Biochemist: The target is an Smr domain-containing protein from candidate phyla bacteria: MGRNSPESPTTADPNPHEIAALAAELGEAPELDLHEMHIDEALSALDHFINRCFLKGDEAVKIIHGRGTGKLKEAVMKYLQQQPELIAYARGSNAPGQQGGVTIAVLHSPHRA

The starting binder is an antibody Fv: VH: EVQLQQSGAELVKPGASVKLSCTASGFTYDFYFMHWVKQRPEQGLEWIGRIMPLIGSTKYDPKFQGKATITADTSSNSAYLQLSSLTSEDTAVYYCSRHKLGSNKHYWGQGTLVTVSA VL: DIQMTQSPSSLSASLGGKVTITCKASQDIDDGLAWYQHKPGKGPRLLIHYASYLQPGIPSRFSGSGSGRDYSFSISNLEPEDIATYYCLQYLKGGTFGGGTKLEIK

This is the structural model for those sequences.
């Protein structure tokens, strides 16, 4: 599908995790809806969700945080960046109606080593 | 490795207040909770509440609303538990615990004994 | 609030044996459950998180299982150092400890 990623590569090779992100973006993936939540409760829910999905072997997930002031989105992205053992790749969704309000996260496999 | 050091034992009178401290070393993550837990012999462990120091938000077990106040000072990597209007029911060991989000690493302090005695 | 009912309140067992402790939540907690070991004079020690996953460094003779509202914890091949009080903790919403199980080895 000809959708540009917000991390459009300037480095040449396709990001192998971008394939998983696109599959989740265009298809079915576990979703967590955090919009309208206070940040501390949202981060607690996100942490539970990410760990559960990681342990179940889910390849990618969708996180709905909304646009708002951007504070919840920033917290979600910072959380994901701080979990390199769980999160292989993350970016904003480019799907219609989701831009700025949804983040796609690709998970590592719990048994990949 | 994260280590949590709690303040020393307290002997206090009924009706007074006390403020306990818990200081972390060796930790740099932005997203964590500091929890406080009460332990009385024969009553087991009771969760008091938590704080997310980055944003200052707190959550308490309803049993401790009005009894406990949890605060934090990010510049010193410390969290505090204040207990007010002390009674004999507040005599317990109080633990702090640091829950690092993502890795699920949990760190515990050594505990602080509070004794409320007339 | 989520209530946790832990059984039994105490156990006595032989070295090399196996014990099982249960916790029942008042509502579905989606495997948001931990098992802790607590010995006098020390802080609680996390053994198992997300119902069934051992923490690094915890011997495999400790195990957890269950889902939804009903969870179990077992220690096989009991050793003298296993004398402790064991607690479940739900951590899906705030925190709630079970009542604890005091394990003695005869």

Where do they meet?

Structural biologist: On a mostly helical surface, target Ile39 to Leu55 and Ala75 to Gln82, plus loop residues Gln83 and Glu85. The heavy chain lies around Asp40, Leu43 and Asp47, the light chain around His48, Arg52 and Leu55. Numbering is sequential along each chain; antibody residues are marked heavy or light, and the others are the target's. All structures and outcomes here are computed predictions, plausible but never measured.

Biochemist: What do light D30S and G32L do to the starting baseline?

Structural biologist: The mutant is predicted to bind more weakly. In CDR-L1, light Asp30 hydrogen-bonds to His48 and forms a salt bridge with Arg52, while light Gly32 grazes His48. Serine gives up the charge and leucine may crowd the histidine, but without a reliable pose both explanations are inferences.

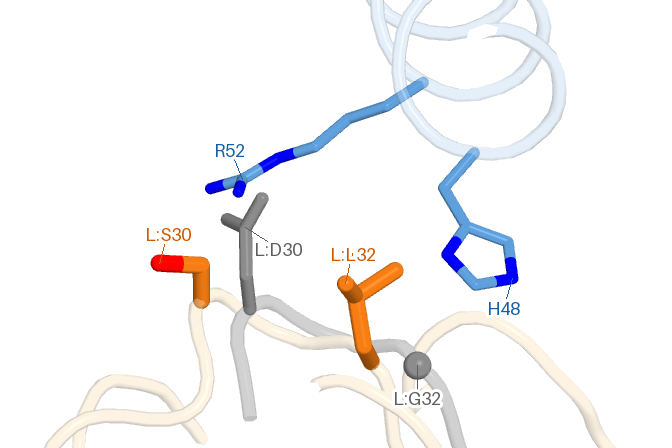
Light D30S and G32L near His48 and Arg52, with old side chains gray, new ones orange and target residues blue. The close-ups each come from a single predicted structure, whose polar contacts are dashed; a bond that most other predictions lack is treated as absent in the text.

Biochemist: And heavy M52I with H99F?

Structural biologist: A predicted gain, so both enter the baseline. Heavy Ile52 in CDR-H2 rests on Asp40 and Leu43 as methionine did, with a less flexible side chain. Heavy His99 in CDR-H3 brushed Asp47; phenylalanine makes no lasting contact. Heavy Phe31 and Phe33 now reach Asp47, and the former gains a backbone hydrogen bond with Gln82, though contacts with Glu41, Lys78 and Tyr79 go. The benefit may lie in that resettling.

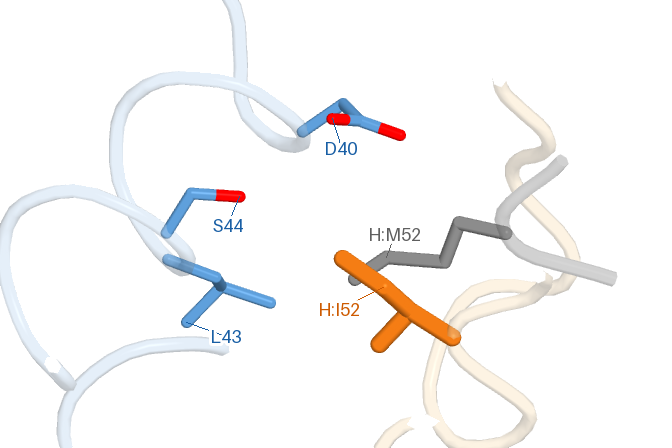
Heavy M52I with target Asp40, Leu43 and Ser44.

Biochemist: What about light G32L with Y50N?

Structural biologist: Much less likely to bind, by the model, which cannot place it with confidence. Light Tyr50 in CDR-L2 lies against His48, Asn51, Arg52 and Leu55, a span asparagine probably cannot cover. Leucine again adds bulk beside His48, so either mutation could be responsible.

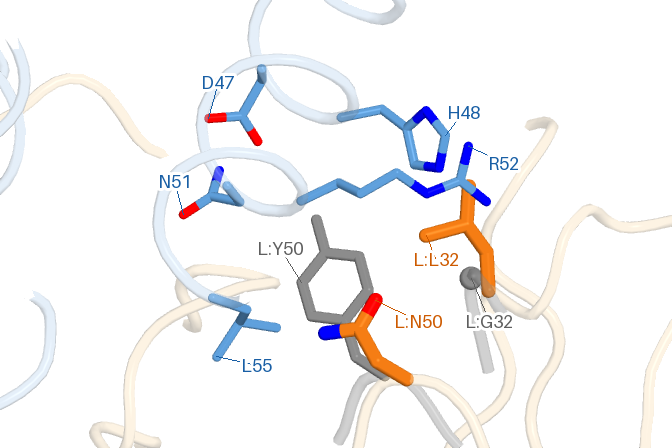
Light Y50N and G32L with target Asp47, His48, Asn51, Arg52 and Leu55.

Biochemist: Heavy I52V, L54I and L101R?

Structural biologist: They are expected to reduce affinity sharply, and no dependable pose emerges. Valine shortens heavy 52, which touches Asp40 and Leu43. Isoleucine moves the branch point at heavy 54, against Lys78. Arginine adds charge at heavy 101, which only skims Asn51. Their effects cannot be separated.

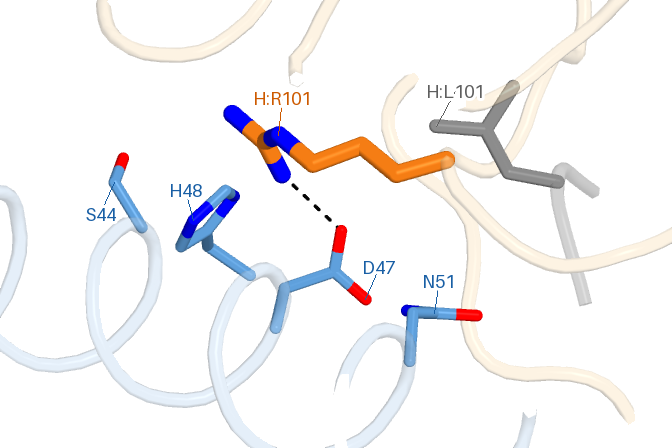
Heavy L101R with target Ser44, Asp47, His48 and Asn51.

Biochemist: How about heavy S103N with light D31Y and Y53N?

Structural biologist: A large predicted loss, with the binding mode unresolved. In the baseline, heavy Ser103 hydrogen-bonds to Glu85, light Asp31 sits at the edge of Arg52, and light Tyr53 covers Leu55. Removing an acid near arginine could hurt, as could offering leucine a small polar partner.

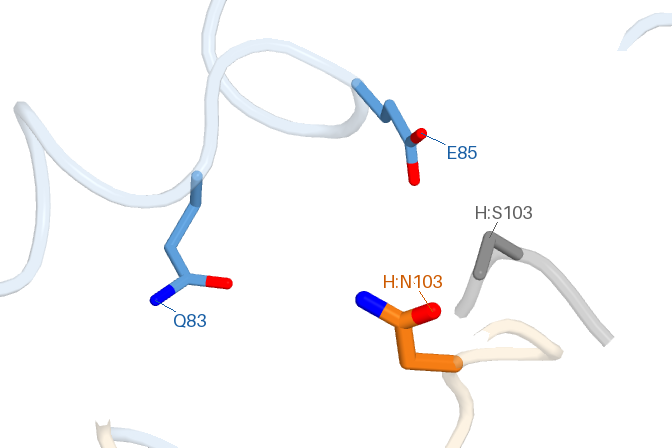
Heavy S103N with target Gln83 and Glu85.

Biochemist: Heavy R50H and I52A, together with light Y50M?

Structural biologist: This mutant is predicted to bind far more weakly and has no trustworthy pose. Heavy Arg50 forms a salt bridge with Asp40 and a hydrogen bond with Ser44; histidine is shorter and mostly neutral. Alanine at heavy 52 probably falls short of Leu43, and methionine lacks light Tyr50's flat ring.

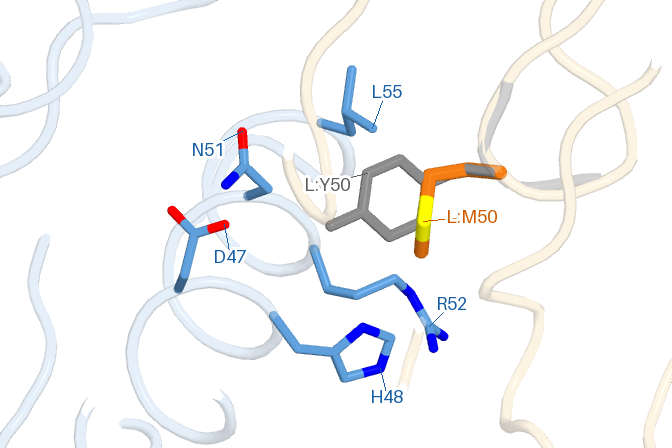
Light Y50M, overlaid on the baseline pose, with target Asp47, His48, Asn51, Arg52 and Leu55.

Biochemist: Heavy S57R and light L92Q?

Structural biologist: The model finds it much less likely to bind and settles on no clear arrangement. Heavy Ser57 fits against Asp40 with a hydrogen bond, so arginine may be too large despite its complementary charge. Glutamine also makes light 92, the CDR-L3 contact with His48, more polar.

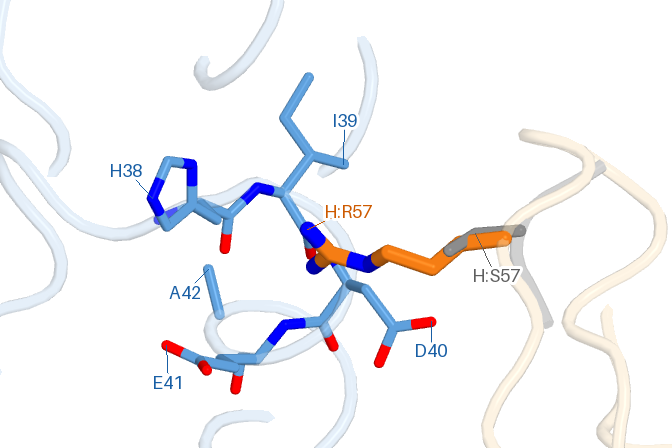
Heavy S57R, overlaid on the baseline pose, with target His38 through Ala42.

Biochemist: What happens with light D30Y and Y50H?

Structural biologist: Expected affinity drops steeply, and the pose is uncertain. Tyrosine cannot reproduce light Asp30's salt bridge with Arg52. Histidine keeps a ring at light 50, but a smaller one that may not stretch from His48 to Leu55.

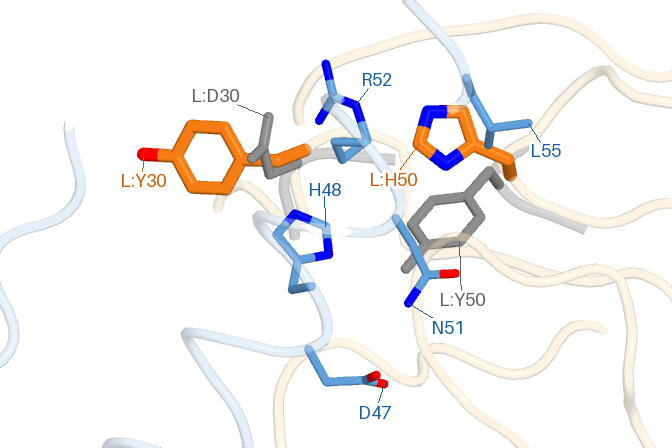
Light Y50H and D30Y, overlaid on the baseline pose, with target Asp47, His48, Asn51, Arg52 and Leu55.

Biochemist: And heavy R50K with light Y53L?

Structural biologist: The predicted loss is large. Heavy Lys50 keeps the hydrogen bond to Ser44 but loses the Asp40 salt bridge, and heavy Ile52 leaves Leu43. Light Leu53 still touches Leu55. I infer that arginine's broad guanidinium serves two partners better than lysine's amine, though the light mutation may contribute.

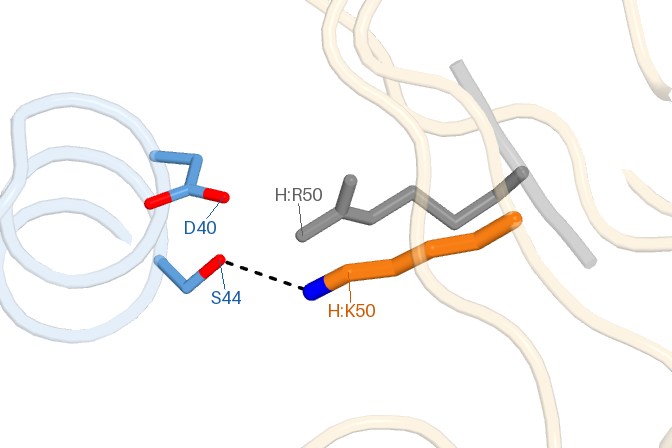
Heavy R50K with target Asp40 and Ser44.

Biochemist: Heavy R50Y, K100R and L101Q?

Structural biologist: Predicted to bind more weakly. Heavy Tyr50 only grazes Asp40 and Ser44, and heavy Ser57 loses Asp40 too. Heavy 100 trades a Glu85 salt bridge for a hydrogen bond to Gln83. Heavy Gln101 gains a backbone hydrogen bond with Asn51 while heavy Gly102 loses one. Giving up two salt bridges plausibly accounts for the decline.

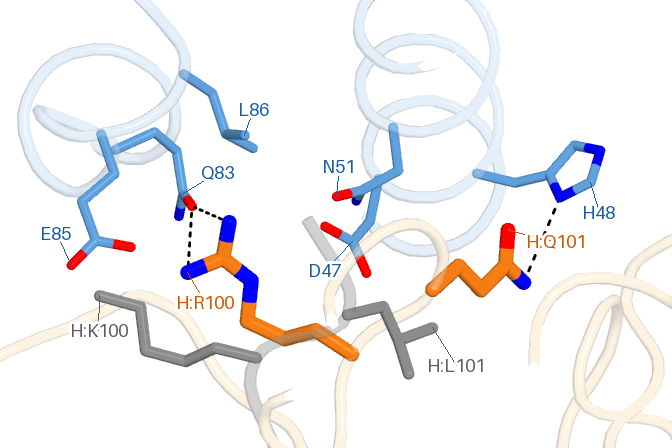
Heavy L101Q and K100R with target Asp47, His48, Asn51, Gln83, Glu85 and Leu86.

Biochemist: What of heavy L101R and G102A with light L92Y?

Structural biologist: These are expected to enhance affinity, and all three join the baseline. Heavy 101 goes from skimming Asn51 to a salt bridge with Glu85. Heavy Ala102 keeps glycine's backbone bond to Asn51 and adds packing against Asn51, Phe54 and Leu55, as a methyl group can. Light Tyr92 meets His48 as leucine did. Heavy Lys59 gains a salt bridge with Asp40, while heavy Phe31 loses Leu43, Asp47 and Tyr79. L101R was also in an earlier losing mutant, so its company matters.

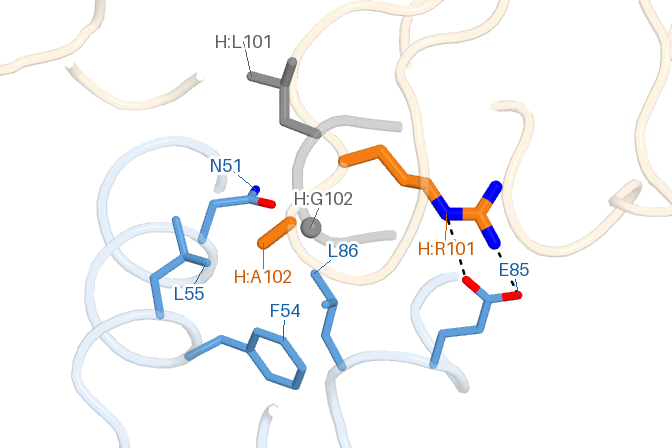
Heavy G102A and L101R with target Asn51, Phe54, Leu55, Glu85 and Leu86.

Biochemist: Heavy D30Y and I55M?

Structural biologist: Less likely to bind, by the model. Heavy Tyr30 in CDR-H1 removes an acid near Glu85 and rests on Gln82, which looks helpful. But heavy Ile55 covered Ile39, Asp40 and Leu43, and methionine keeps only Leu43. Heavy Ile52 and Lys59 also lose Asp40, and heavy Phe33 loses Ser44. That loosening may outweigh the relief.

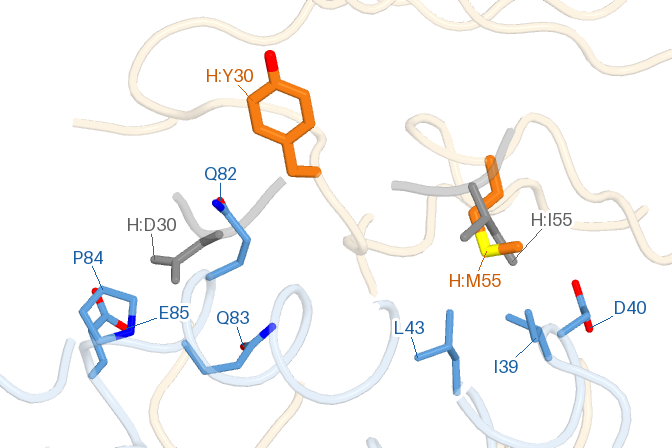
Heavy I55M and D30Y with target Ile39, Asp40, Leu43 and Gln82 through Glu85.

Biochemist: Heavy S103H and N104K, plus light Y53W?

Structural biologist: A predicted loss. Heavy His103 keeps serine's hydrogen bond to Glu85 and adds packing there and on Phe54 and Leu86. Heavy 104, previously without a steady partner, forms a Glu85 salt bridge. Light Trp53 keeps Leu55 and reaches Arg112. However, heavy Ile55 and Lys59 lose Asp40, and light His49 loses Leu55. Bulk at one edge may unseat the other.

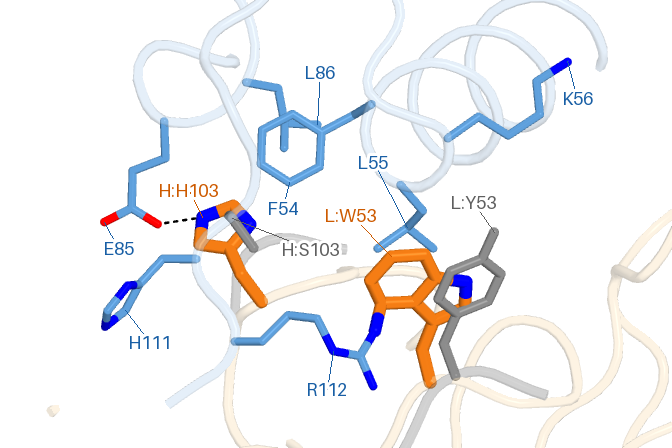
Heavy S103H and light Y53W with target Phe54, Leu55, Lys56, Glu85, Leu86, His111 and Arg112.

Biochemist: Heavy F33K and S103M with light G32H?

Structural biologist: Predicted binding is far weaker, with no convincing pose. Lysine replaces a ring lying on Ser44 and Asp47, methionine cannot make heavy Ser103's hydrogen bond to Glu85, and histidine at light 32 may crowd His48.

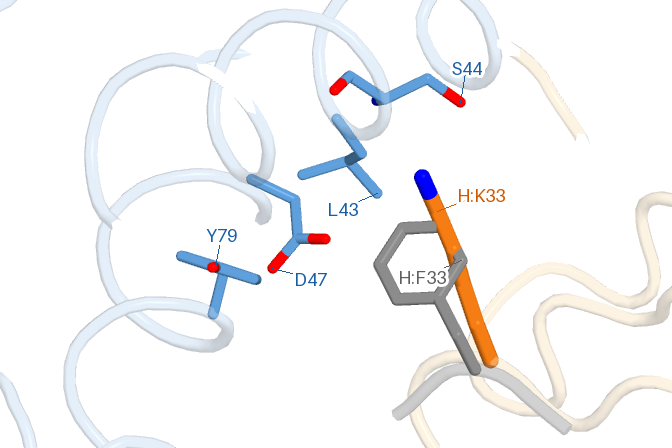
Heavy F33K, overlaid on the baseline pose, with target Leu43, Ser44, Asp47 and Tyr79.

Biochemist: And heavy F33E and T58A with light D31E?

Structural biologist: The mutant is predicted to bind more tightly and becomes the baseline. Light Glu31 keeps aspartate's salt bridge with Arg52 and, being longer, also packs against it. Heavy 58 scarcely meets Asp40 either way. Heavy Phe31 regains Asp47, Tyr79 and the Gln82 backbone bond, while heavy Ile52 and Lys59 lose Asp40 and heavy Ala102 loses Phe54. Heavy Glu33 trades ring packing for a like charge near Asp47, so its own contacts do not explain the gain.

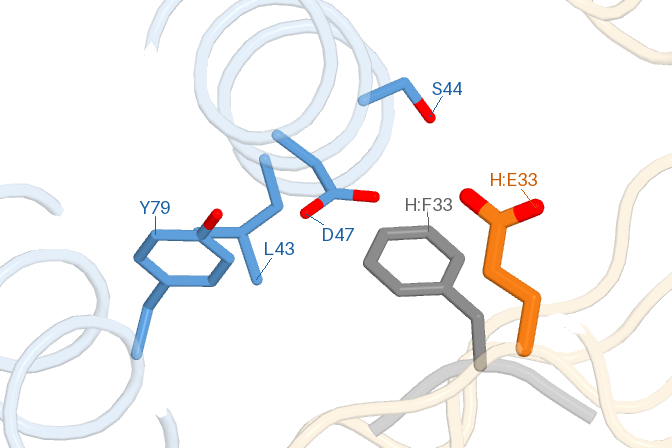
Heavy F33E with target Leu43, Ser44, Asp47 and Tyr79.

Biochemist: Heavy L54I with light D30E and Y50N?

Structural biologist: Expected to reduce affinity greatly, with no secure placement. Heavy Leu54 lies on Lys78 and Tyr79, where isoleucine may fit differently. Glutamate retains light Asp30's charge but may overshoot its bonds to His48 and Arg52. Asparagine again removes light Tyr50's broad ring, which now also hydrogen-bonds to His48.

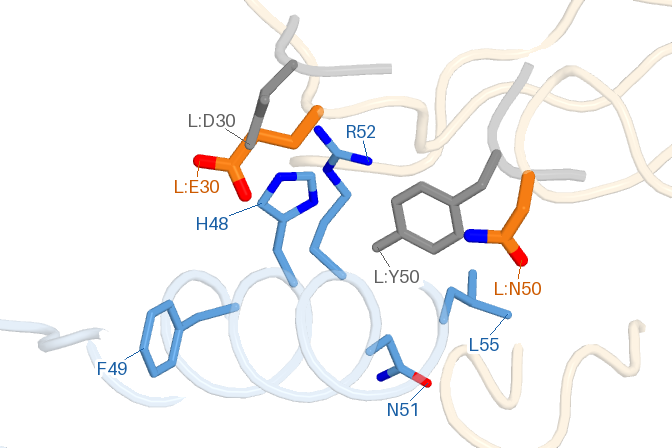
Light D30E and Y50N, overlaid on the baseline pose, with target His48, Phe49, Asn51, Arg52 and Leu55.

Biochemist: Which design comes out best overall?

Structural biologist: The one carrying heavy F33E, M52I, T58A, H99F, L101R and G102A with light D31E and L92Y. It has a confident modelled interface and is predicted to bind far more tightly than the start.

Its sequence: VH: EVQLQQSGAELVKPGASVKLSCTASGFTYDFYEMHWVKQRPEQGLEWIGRIIPLIGSAKYDPKFQGKATITADTSSNSAYLQLSSLTSEDTAVYYCSRFKRASNKHYWGQGTLVTVSA VL: DIQMTQSPSSLSASLGGKVTITCKASQDIDEGLAWYQHKPGKGPRLLIHYASYLQPGIPSRFSGSGSGRDYSFSISNLEPEDIATYYCLQYYKGGTFGGGTKLEIK

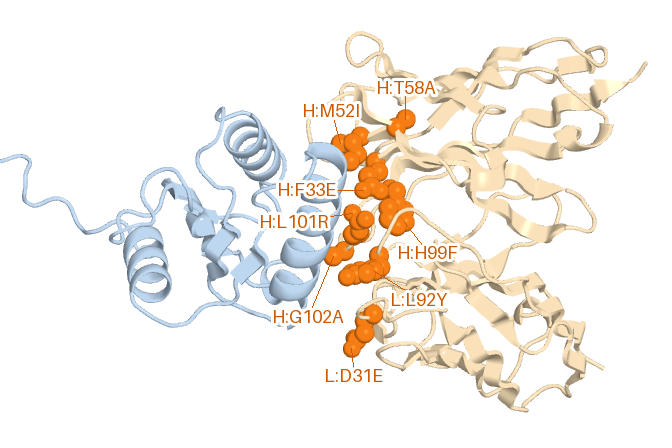
The final complex, with the target pale blue, the binder pale orange and side chains that differ from the start as orange spheres.

Biochemist: So what does this target want from a binder?

Structural biologist: The predictions favor acids facing Arg52, light Asp30 and Glu31, and tyrosines along His48 to Leu55, at light 50, 53 and 92. The target's acids suit basic partners: heavy Arg50 for Asp40, alongside the small hydrogen-bonding heavy Ser57, and in the final model heavy Arg101 for Asp47 and heavy Lys105 for Glu85. The patch of Ile39, Leu43, Lys78 and Tyr79 suits hydrophobic side chains, heavy Phe31, Ile52, Leu54 and Ile55, while heavy Ala102 offers its backbone to Asn51.

They disfavor replacing heavy Arg50, light Asp30 or light Tyr50, enlarging light Gly32, shrinking heavy Ile52, and adding peripheral contacts at the expense of Asp40. Every mutant combines mutations, so these are patterns across predictions, with no single substitution tested alone.